A tryptophan sits in a loop of our target, a PilZ domain-containing protein from Myxococcota, with a leucine on one side and an aspartate on the other. The binder is an antibody Fv, and we follow it through rounds of substitutions chosen by a script. Every structure and effect here comes from computation, with nothing measured at the bench.

Target: MSHFRAHERRSVRLPVDLVGQRSGASSRGLVIDVSLAGAGLETEEALLAGEHLTISFATPTLWDPLVVMAVVAWAQPPQWIDAPEAGGRGRLVARAGVQFEFAAPADVLAMFDMLSAL

Starting design: VH: QVQLQESGPGLVKPSETLSLTCTVSGYSIIGIDPWGWIRQPPGKGLEWIGSILYGESPHYNPSLKTRVTISVDTSKNQFSLKLSSVTAADTAVYYCARLYRKPPTKPGVPRRPNFIWGQGTMVTVSS VL: QSALTQPPSASGSPGQSVTISCTGTSSDIGGYNGVSWYQQHPGKAPKLMIYEVSKRPSGVPDRFSGSKSGNTASLTVSGLQAEDEADYYCSSRLKPPRLVFGGGTKLTVL

Co-folded model of the target and the binder:
Amino acid sequence: MSHFRAHERRSVRLPVDLVGQRSGASSRGLVIDVSLAGAGLETEEALLAGEHLTISFATPTLWDPLVVMAVVAWAQPPQWIDAPEAGGRGRLVARAGVQFEFAAPADVLAMFDMLSAL
Amino acid sequence: QVQLQESGPGLVKPSETLSLTCTVSGYSIIGIDPWGWIRQPPGKGLEWIGSILYGESPHYNPSLKTRVTISVDTSKNQFSLKLSSVTAADTAVYYCARLYRKPPTKPGVPRRPNFIWGQGTMVTVSS
Amino acid sequence: QSALTQPPSASGSPGQSVTISCTGTSSDIGGYNGVSWYQQHPGKAPKLMIYEVSKRPSGVPDRFSGSKSGNTASLTVSGLQAEDEADYYCSSRLKPPRLVFGGGTKLTVL
């Protein structure tokens, strides 16, 4: 029986919806690595360290998104990621790290199950 | 305001490929919502063709699986349907849709709209 | 991949109630709380009336109600009105992101 080890980060590319708790604004993000404790994000708009977010994950095994609270642990301003090419353009990407905030043990278990199914 | 619009040829010859595009405005197809194709032959019921969630392989109705391809073009905010080797049985109104997911109920997460269907486009397969 | 089973027709008089059944399996209706009901008037696109078994979208009158028991979902239309005459389709979630539809029920208001 294989188990996902706590705090072991995996490289992924998981689309997520983000909602700022103070602003109520929603945006799109991409999780680029994830563990039971937190995630690395790429976003179109910069985040602020200390900002509280609601993160919604889609999974192939659940109809309802997994919804997790998080706090931004660190954030970088937007930077060009790709070098420009003929006809192609780089894009602005803001990177951030978040720590998950679980309200109940069931939420931790739900995250564990999601990560185990990756 | 989120809108979906189907486009493509209304007439397709037997044995050829039916090709439709759904253009989504007012909402990004990059995210956690699945996007789907549904059809309705004249005088008959609704049939789910397939669905795609961005970043994952598409899923198809087993009865159509060998003939169906669904794809996404994020630069145009579009997703597409190809159905190969068509016959008269493939004559139908074709709908694109944003498929329902339960909206998050946690504080600070806005409610999403319900299922949104395109207006539908009639595709006739005729020799 | 089997279609959900609905009666082909149902009828009632104005002011009465009608219930339309939708029978599936433990792999769809019995296994998920993702039953939806759609109303379709001739020449129109389907309109969502019920989602998640029993919830109504904004703008749908409360005389439309949904329930399920085991592998059978039900739509009840109370206080029938002439405009309720339409085709009604159930759908259910399967393993995500798959769906299945019922064959439809023509509701006639007598």

Numbering runs sequentially along each chain. Binder residues are marked VH or VL, and the rest, such as that tryptophan, W63, belong to the target. Each round is compared with the reference, the best design so far.

Q: VH G55, in CDR-H2, has no steady contact with the target. If the VH G55S variant were made, would it lose grip?

A: No, its predicted grip tightens, and it becomes the reference. The serine makes no steady contact either, but the pose shifts. VH P34 and VH L53 settle against W63, while VH R101 loses its hydrogen bonds to that loop's backbone. The benefit may be indirect, since serine restricts the backbone more than glycine does.

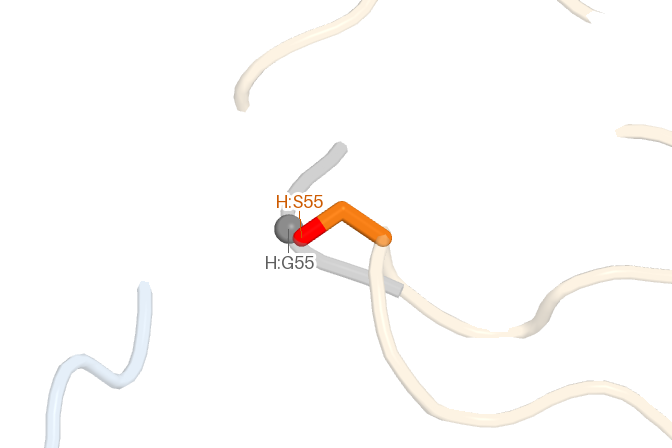
VH G55S, with no target residue near enough to draw; close-ups show old side chains in gray, new ones in orange and target residues in blue. In every panel, a dashed line is a polar contact in that particular model; the discussion ignores those that don't recur across predictions.

Q: VH E56 now has no steady contact, and VL L94 hydrogen-bonds to W63 through its backbone. What happens to binding if we go with VH E56F and VL L94I?

A: It is predicted to improve, and both substitutions are carried forward. VH F56 lies against A58, T59 and P60, a largely nonpolar patch that should suit an aromatic ring better than a carboxylate. VL I94 keeps the backbone bond. The ring offers the visible explanation, though this round cannot separate the two.

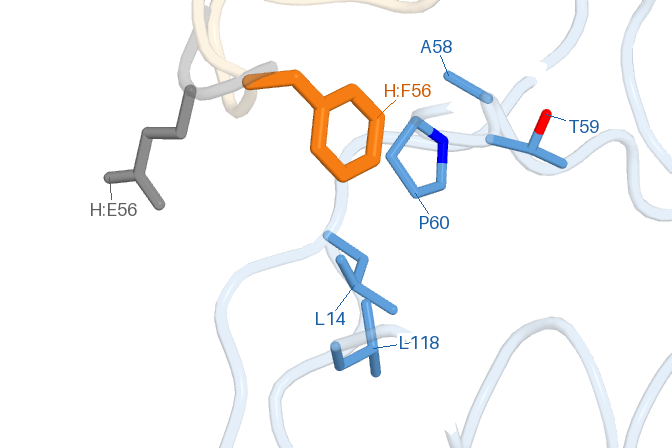
VH E56F with target residues L14, A58, T59, P60 and L118.

Q: VL P97, in CDR-L3, rests against T61, L62 and W63. Is VL P97R affinity-enhancing, affinity-reducing or neutral?

A: Affinity-enhancing in the model, so this is the new reference. Arginine keeps those contacts and adds hydrogen bonds to the backbone of T59, P60 and L62. The likely reason is that the loop's carbonyl oxygens welcome donors, which arginine has in abundance and proline lacks.

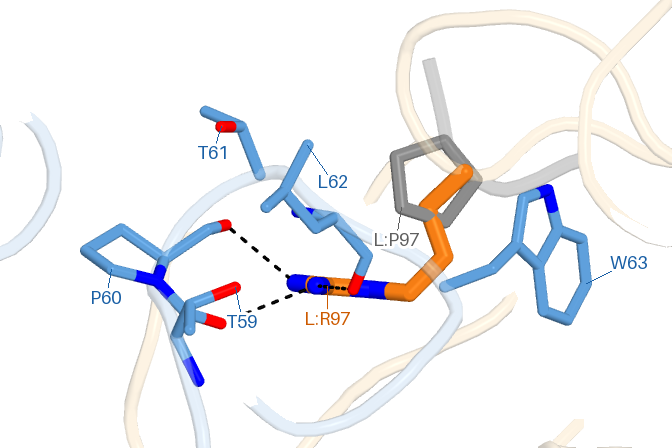
VL P97R with the target loop from T59 to W63.

Q: VH F56 now touches L14, A58, T59 and P60. Does VH F56V improve binding, or is it a liability?

A: It's a predicted liability, so phenylalanine stays. Valine holds on to P60 alone. It is hydrophobic too, but apparently too short to span the patch.

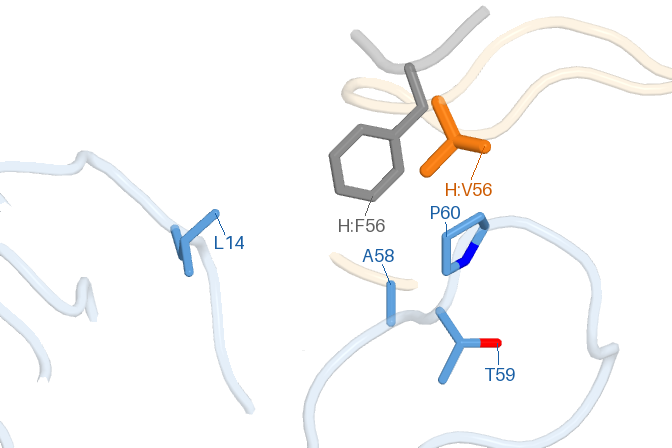
VH F56V with target residues L14, A58, T59 and P60.

Q: VH F56T replaces the same ring, which covers L14 and A58 through P60. Would this variant lose grip?

A: Yes, its computed grip loosens, and the reference stands. Threonine only grazes T59 and P60. Two similarly small side chains, one nonpolar and one polar, both fall short, which suggests that reach matters here.

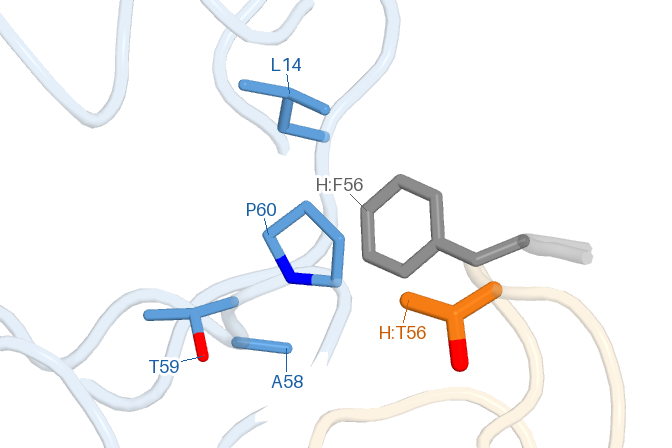
VH F56T with target residues L14, A58, T59 and P60.

Q: With VH F56 on its patch and the backbone of VL I94 bonded to W63, what happens if we go with VH F56P and VL I94R?

A: Predicted binding gets much weaker, and neither is kept. Proline makes no steady contact, while VL R94 preserves the backbone bond. Losing the ring probably hurts again, but the extra damage could come from proline's rigidity, the new charge or both.

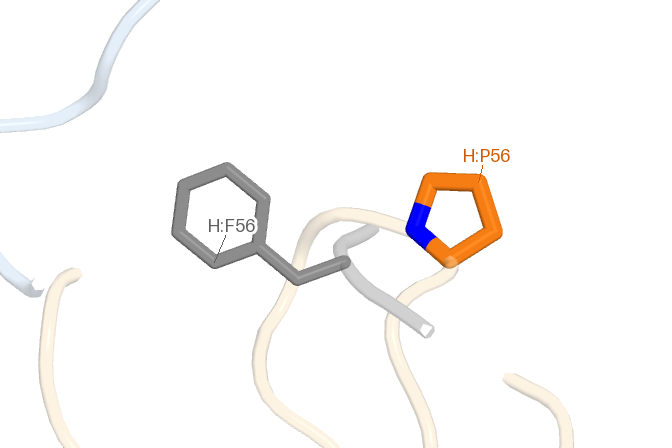
VH F56P, with the old binder laid onto the new pose and no target residue near enough to draw.

Q: VH I32, in CDR-H1, contacts V16, D17, S56, A58 and P65. VL R93 lies against W63 and forms a salt bridge with D64. How should we classify VH I32M with VL R93I?

A: Strongly affinity-reducing, by prediction, so the pair is dropped. Methionine picks up P15 and F57 but leaves D17 and P65. VL I93 still touches W63 but cannot pair with D64, and the backbone bond from VH K102 to D64 also disappears. Leaving that aspartate short of partners is a plausible cost, although neither substitution is tested alone.

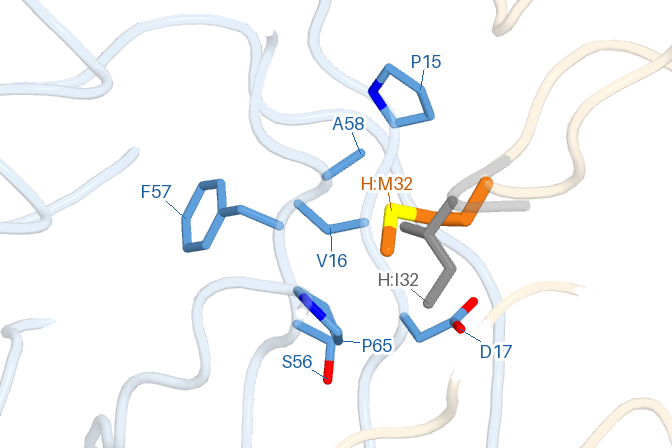
VH I32M with target residues P15, V16, D17, S56, F57, A58 and P65.

Q: In CDR-H3, VH P104 just brushes D17, V19 and S56, and VH T105 has no steady contact. Does VH P104T/T105P improve binding, or is it a liability?

A: It improves predicted binding and becomes the reference. VH T104 nestles against V19, T54 and S56 and hydrogen-bonds to S56, while VH P105 meets V67. Nearby, VH P107 reaches Q21. Threonine's methyl and hydroxyl seem well matched to these partly polar strands, but the credit belongs to the pair.

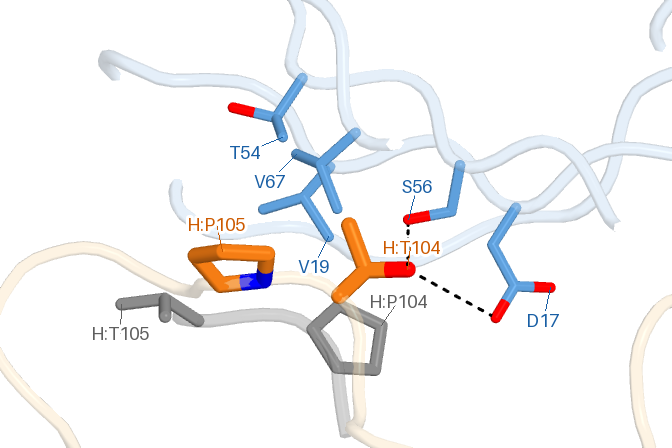
VH P104T/T105P with target residues D17, V19, T54, S56 and V67.

Q: VH K102 leans on D64 and hydrogen-bonds to it through the backbone. Would a VH K102H variant lose grip?

A: No, its modelled grip stays about the same, and lysine remains. Histidine keeps both contacts and adds another hydrogen bond to D64. However, VL E52 now sits near that aspartate, and repulsion between the two acids may offset the gain.

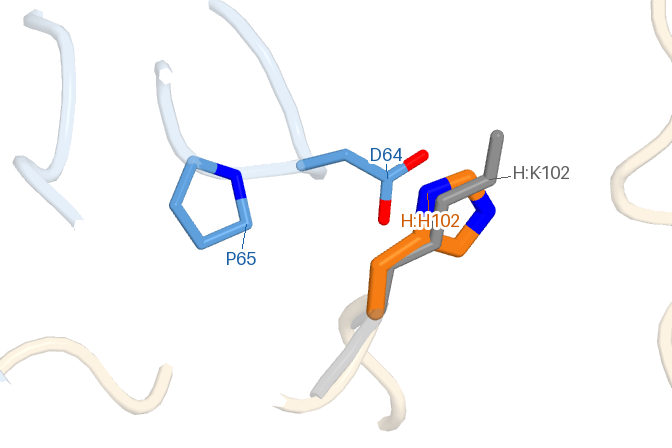
VH K102H with target residues D64 and P65.

Q: VH S55 makes only glancing contact with L14 and P15. What happens if we go with VH S55P?

A: Nothing really; predicted binding is roughly unchanged, and we keep serine. Proline rests on L14, but VH Y54 leaves P15 and VH D33 loses a salt bridge with R28. Gains and losses may cancel. Like serine, proline is less flexible than glycine, which fits the idea that backbone shape counts here.

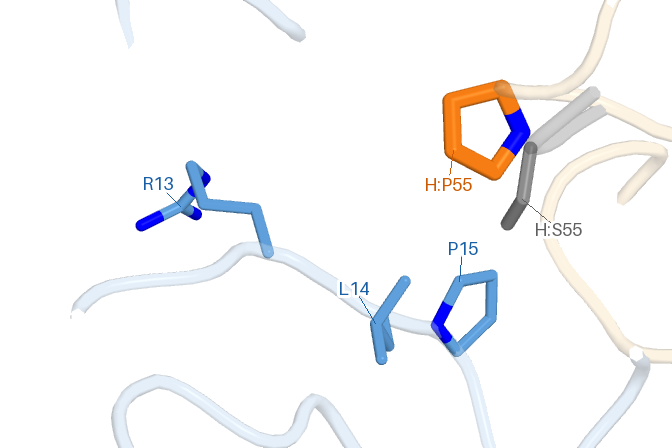
VH S55P with target residues R13, L14 and P15.

Q: VH R101 forms a salt bridge with D17 and lies against P65. Is VH R101E affinity-enhancing, affinity-reducing or neutral?

A: The prediction is affinity-reducing, so arginine stays. Glutamate finds no steady contact, and VH K102 loses its hold on D64, although VH Y100 moves in on W63 and D64. With D17 and D64 both nearby, a negative charge is probably unwelcome.

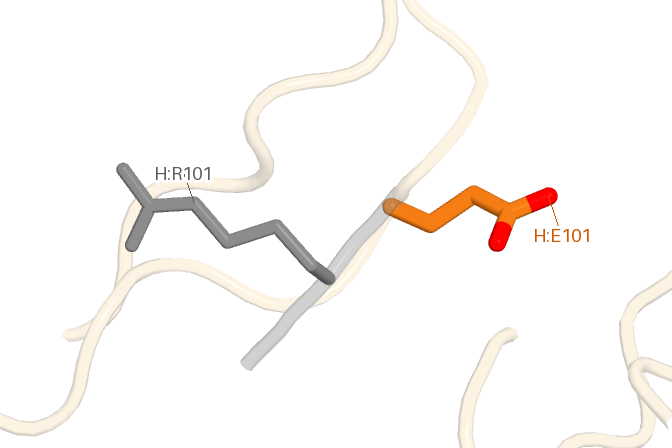
VH R101E, with the old binder laid onto the new pose and no target residue near enough to draw.

Q: VL P96 sits against T61. Does VL P96D improve binding, or is it a liability?

A: Neither; it's neutral in the model, and the reference holds. Aspartate scarcely reaches T61, and VL K95 slips off L62. These contacts seem to contribute little.

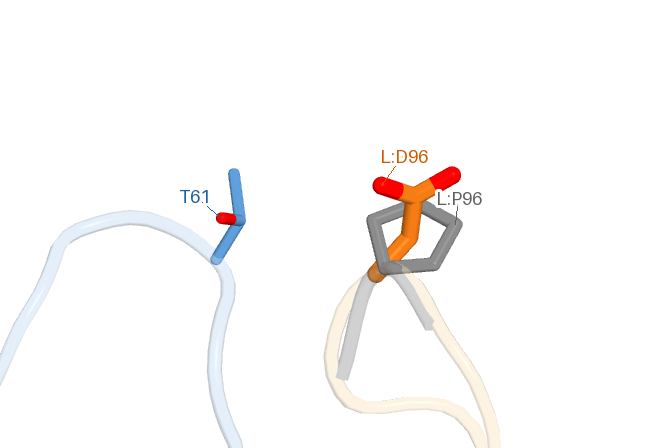
VL P96D with target residue T61.

Q: VH G31 lightly touches P15 and R28. Would a VH G31L variant lose grip?

A: Yes, its grip is expected to loosen, so glycine stays. Leucine presses against R28, but VH Y27 and VH S28 lose their hydrogen bonds to that arginine. The added bulk appears to displace better partners.

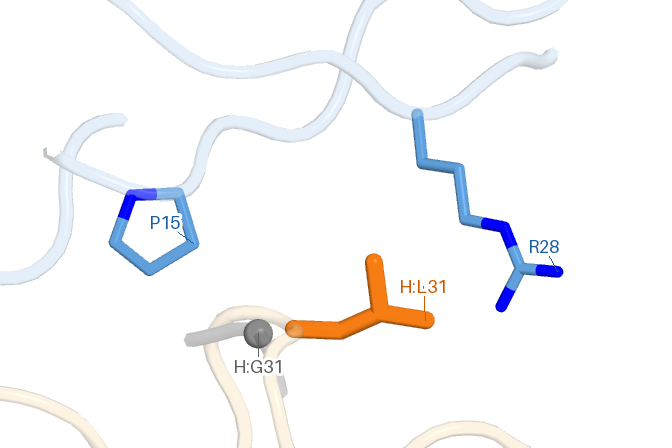
VH G31L with target residues P15 and R28.

Q: VH K102 holds D64, while VL R97 touches W63 and hydrogen-bonds to the backbone from T59 to L62. What happens if we go with VH K102R and VL R97H?

A: Binding gets weaker in the prediction, and neither is kept. VH R102 makes the same contacts as lysine. VL H97 lies against T61, L62 and W63 without the hydrogen bonds, much as proline did. That loss is the likelier cause, though the substitutions come together and some bonds to R28 also vanish.

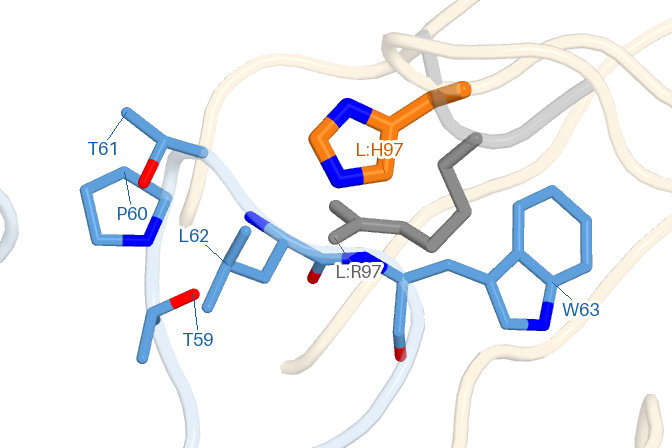
VL R97H with the target loop from T59 to W63.

The best design is the reference set in round eight, carrying VH G55S/E56F/P104T/T105P and VL L94I/P97R. It is predicted to bind far better than the start, with a confidently modelled interface.

Final design: VH: QVQLQESGPGLVKPSETLSLTCTVSGYSIIGIDPWGWIRQPPGKGLEWIGSILYSFSPHYNPSLKTRVTISVDTSKNQFSLKLSSVTAADTAVYYCARLYRKPTPKPGVPRRPNFIWGQGTMVTVSS VL: QSALTQPPSASGSPGQSVTISCTGTSSDIGGYNGVSWYQQHPGKAPKLMIYEVSKRPSGVPDRFSGSKSGNTASLTVSGLQAEDEADYYCSSRIKPRRLVFGGGTKLTVL

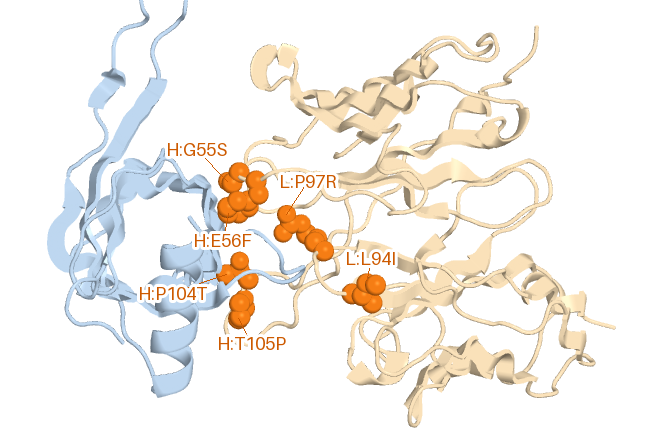
The final complex, with the target in pale blue, the binder in pale orange and side chains that differ from the start as orange spheres.

So what does this target want? Above all, the predictions favor a close hold on the loop from T59 to D64. VH P34, VH L99 and CDR-L3 surround W63, an arginine at VL 97 donates hydrogen bonds to the loop's backbone, and VL R93 pairs with D64. Beside the loop, a large aromatic at VH 56 covers A58 through P60.

On the strands, they favor a positive charge at VH 101 facing D17, threonine and proline at VH 104 and 105 against V19, S56 and V67, and glycine at VH 31, leaving CDR-H1 room to bond with R28. Serine or proline serves at VH 55, and VH 102 and VL 96 tolerate some change.

They argue against small side chains at VH 56, an acid at VH 101 and bulk at VH 31. More tentatively, since the evidence comes from paired substitutions, they argue against giving up the arginines at VL 93 and VL 97.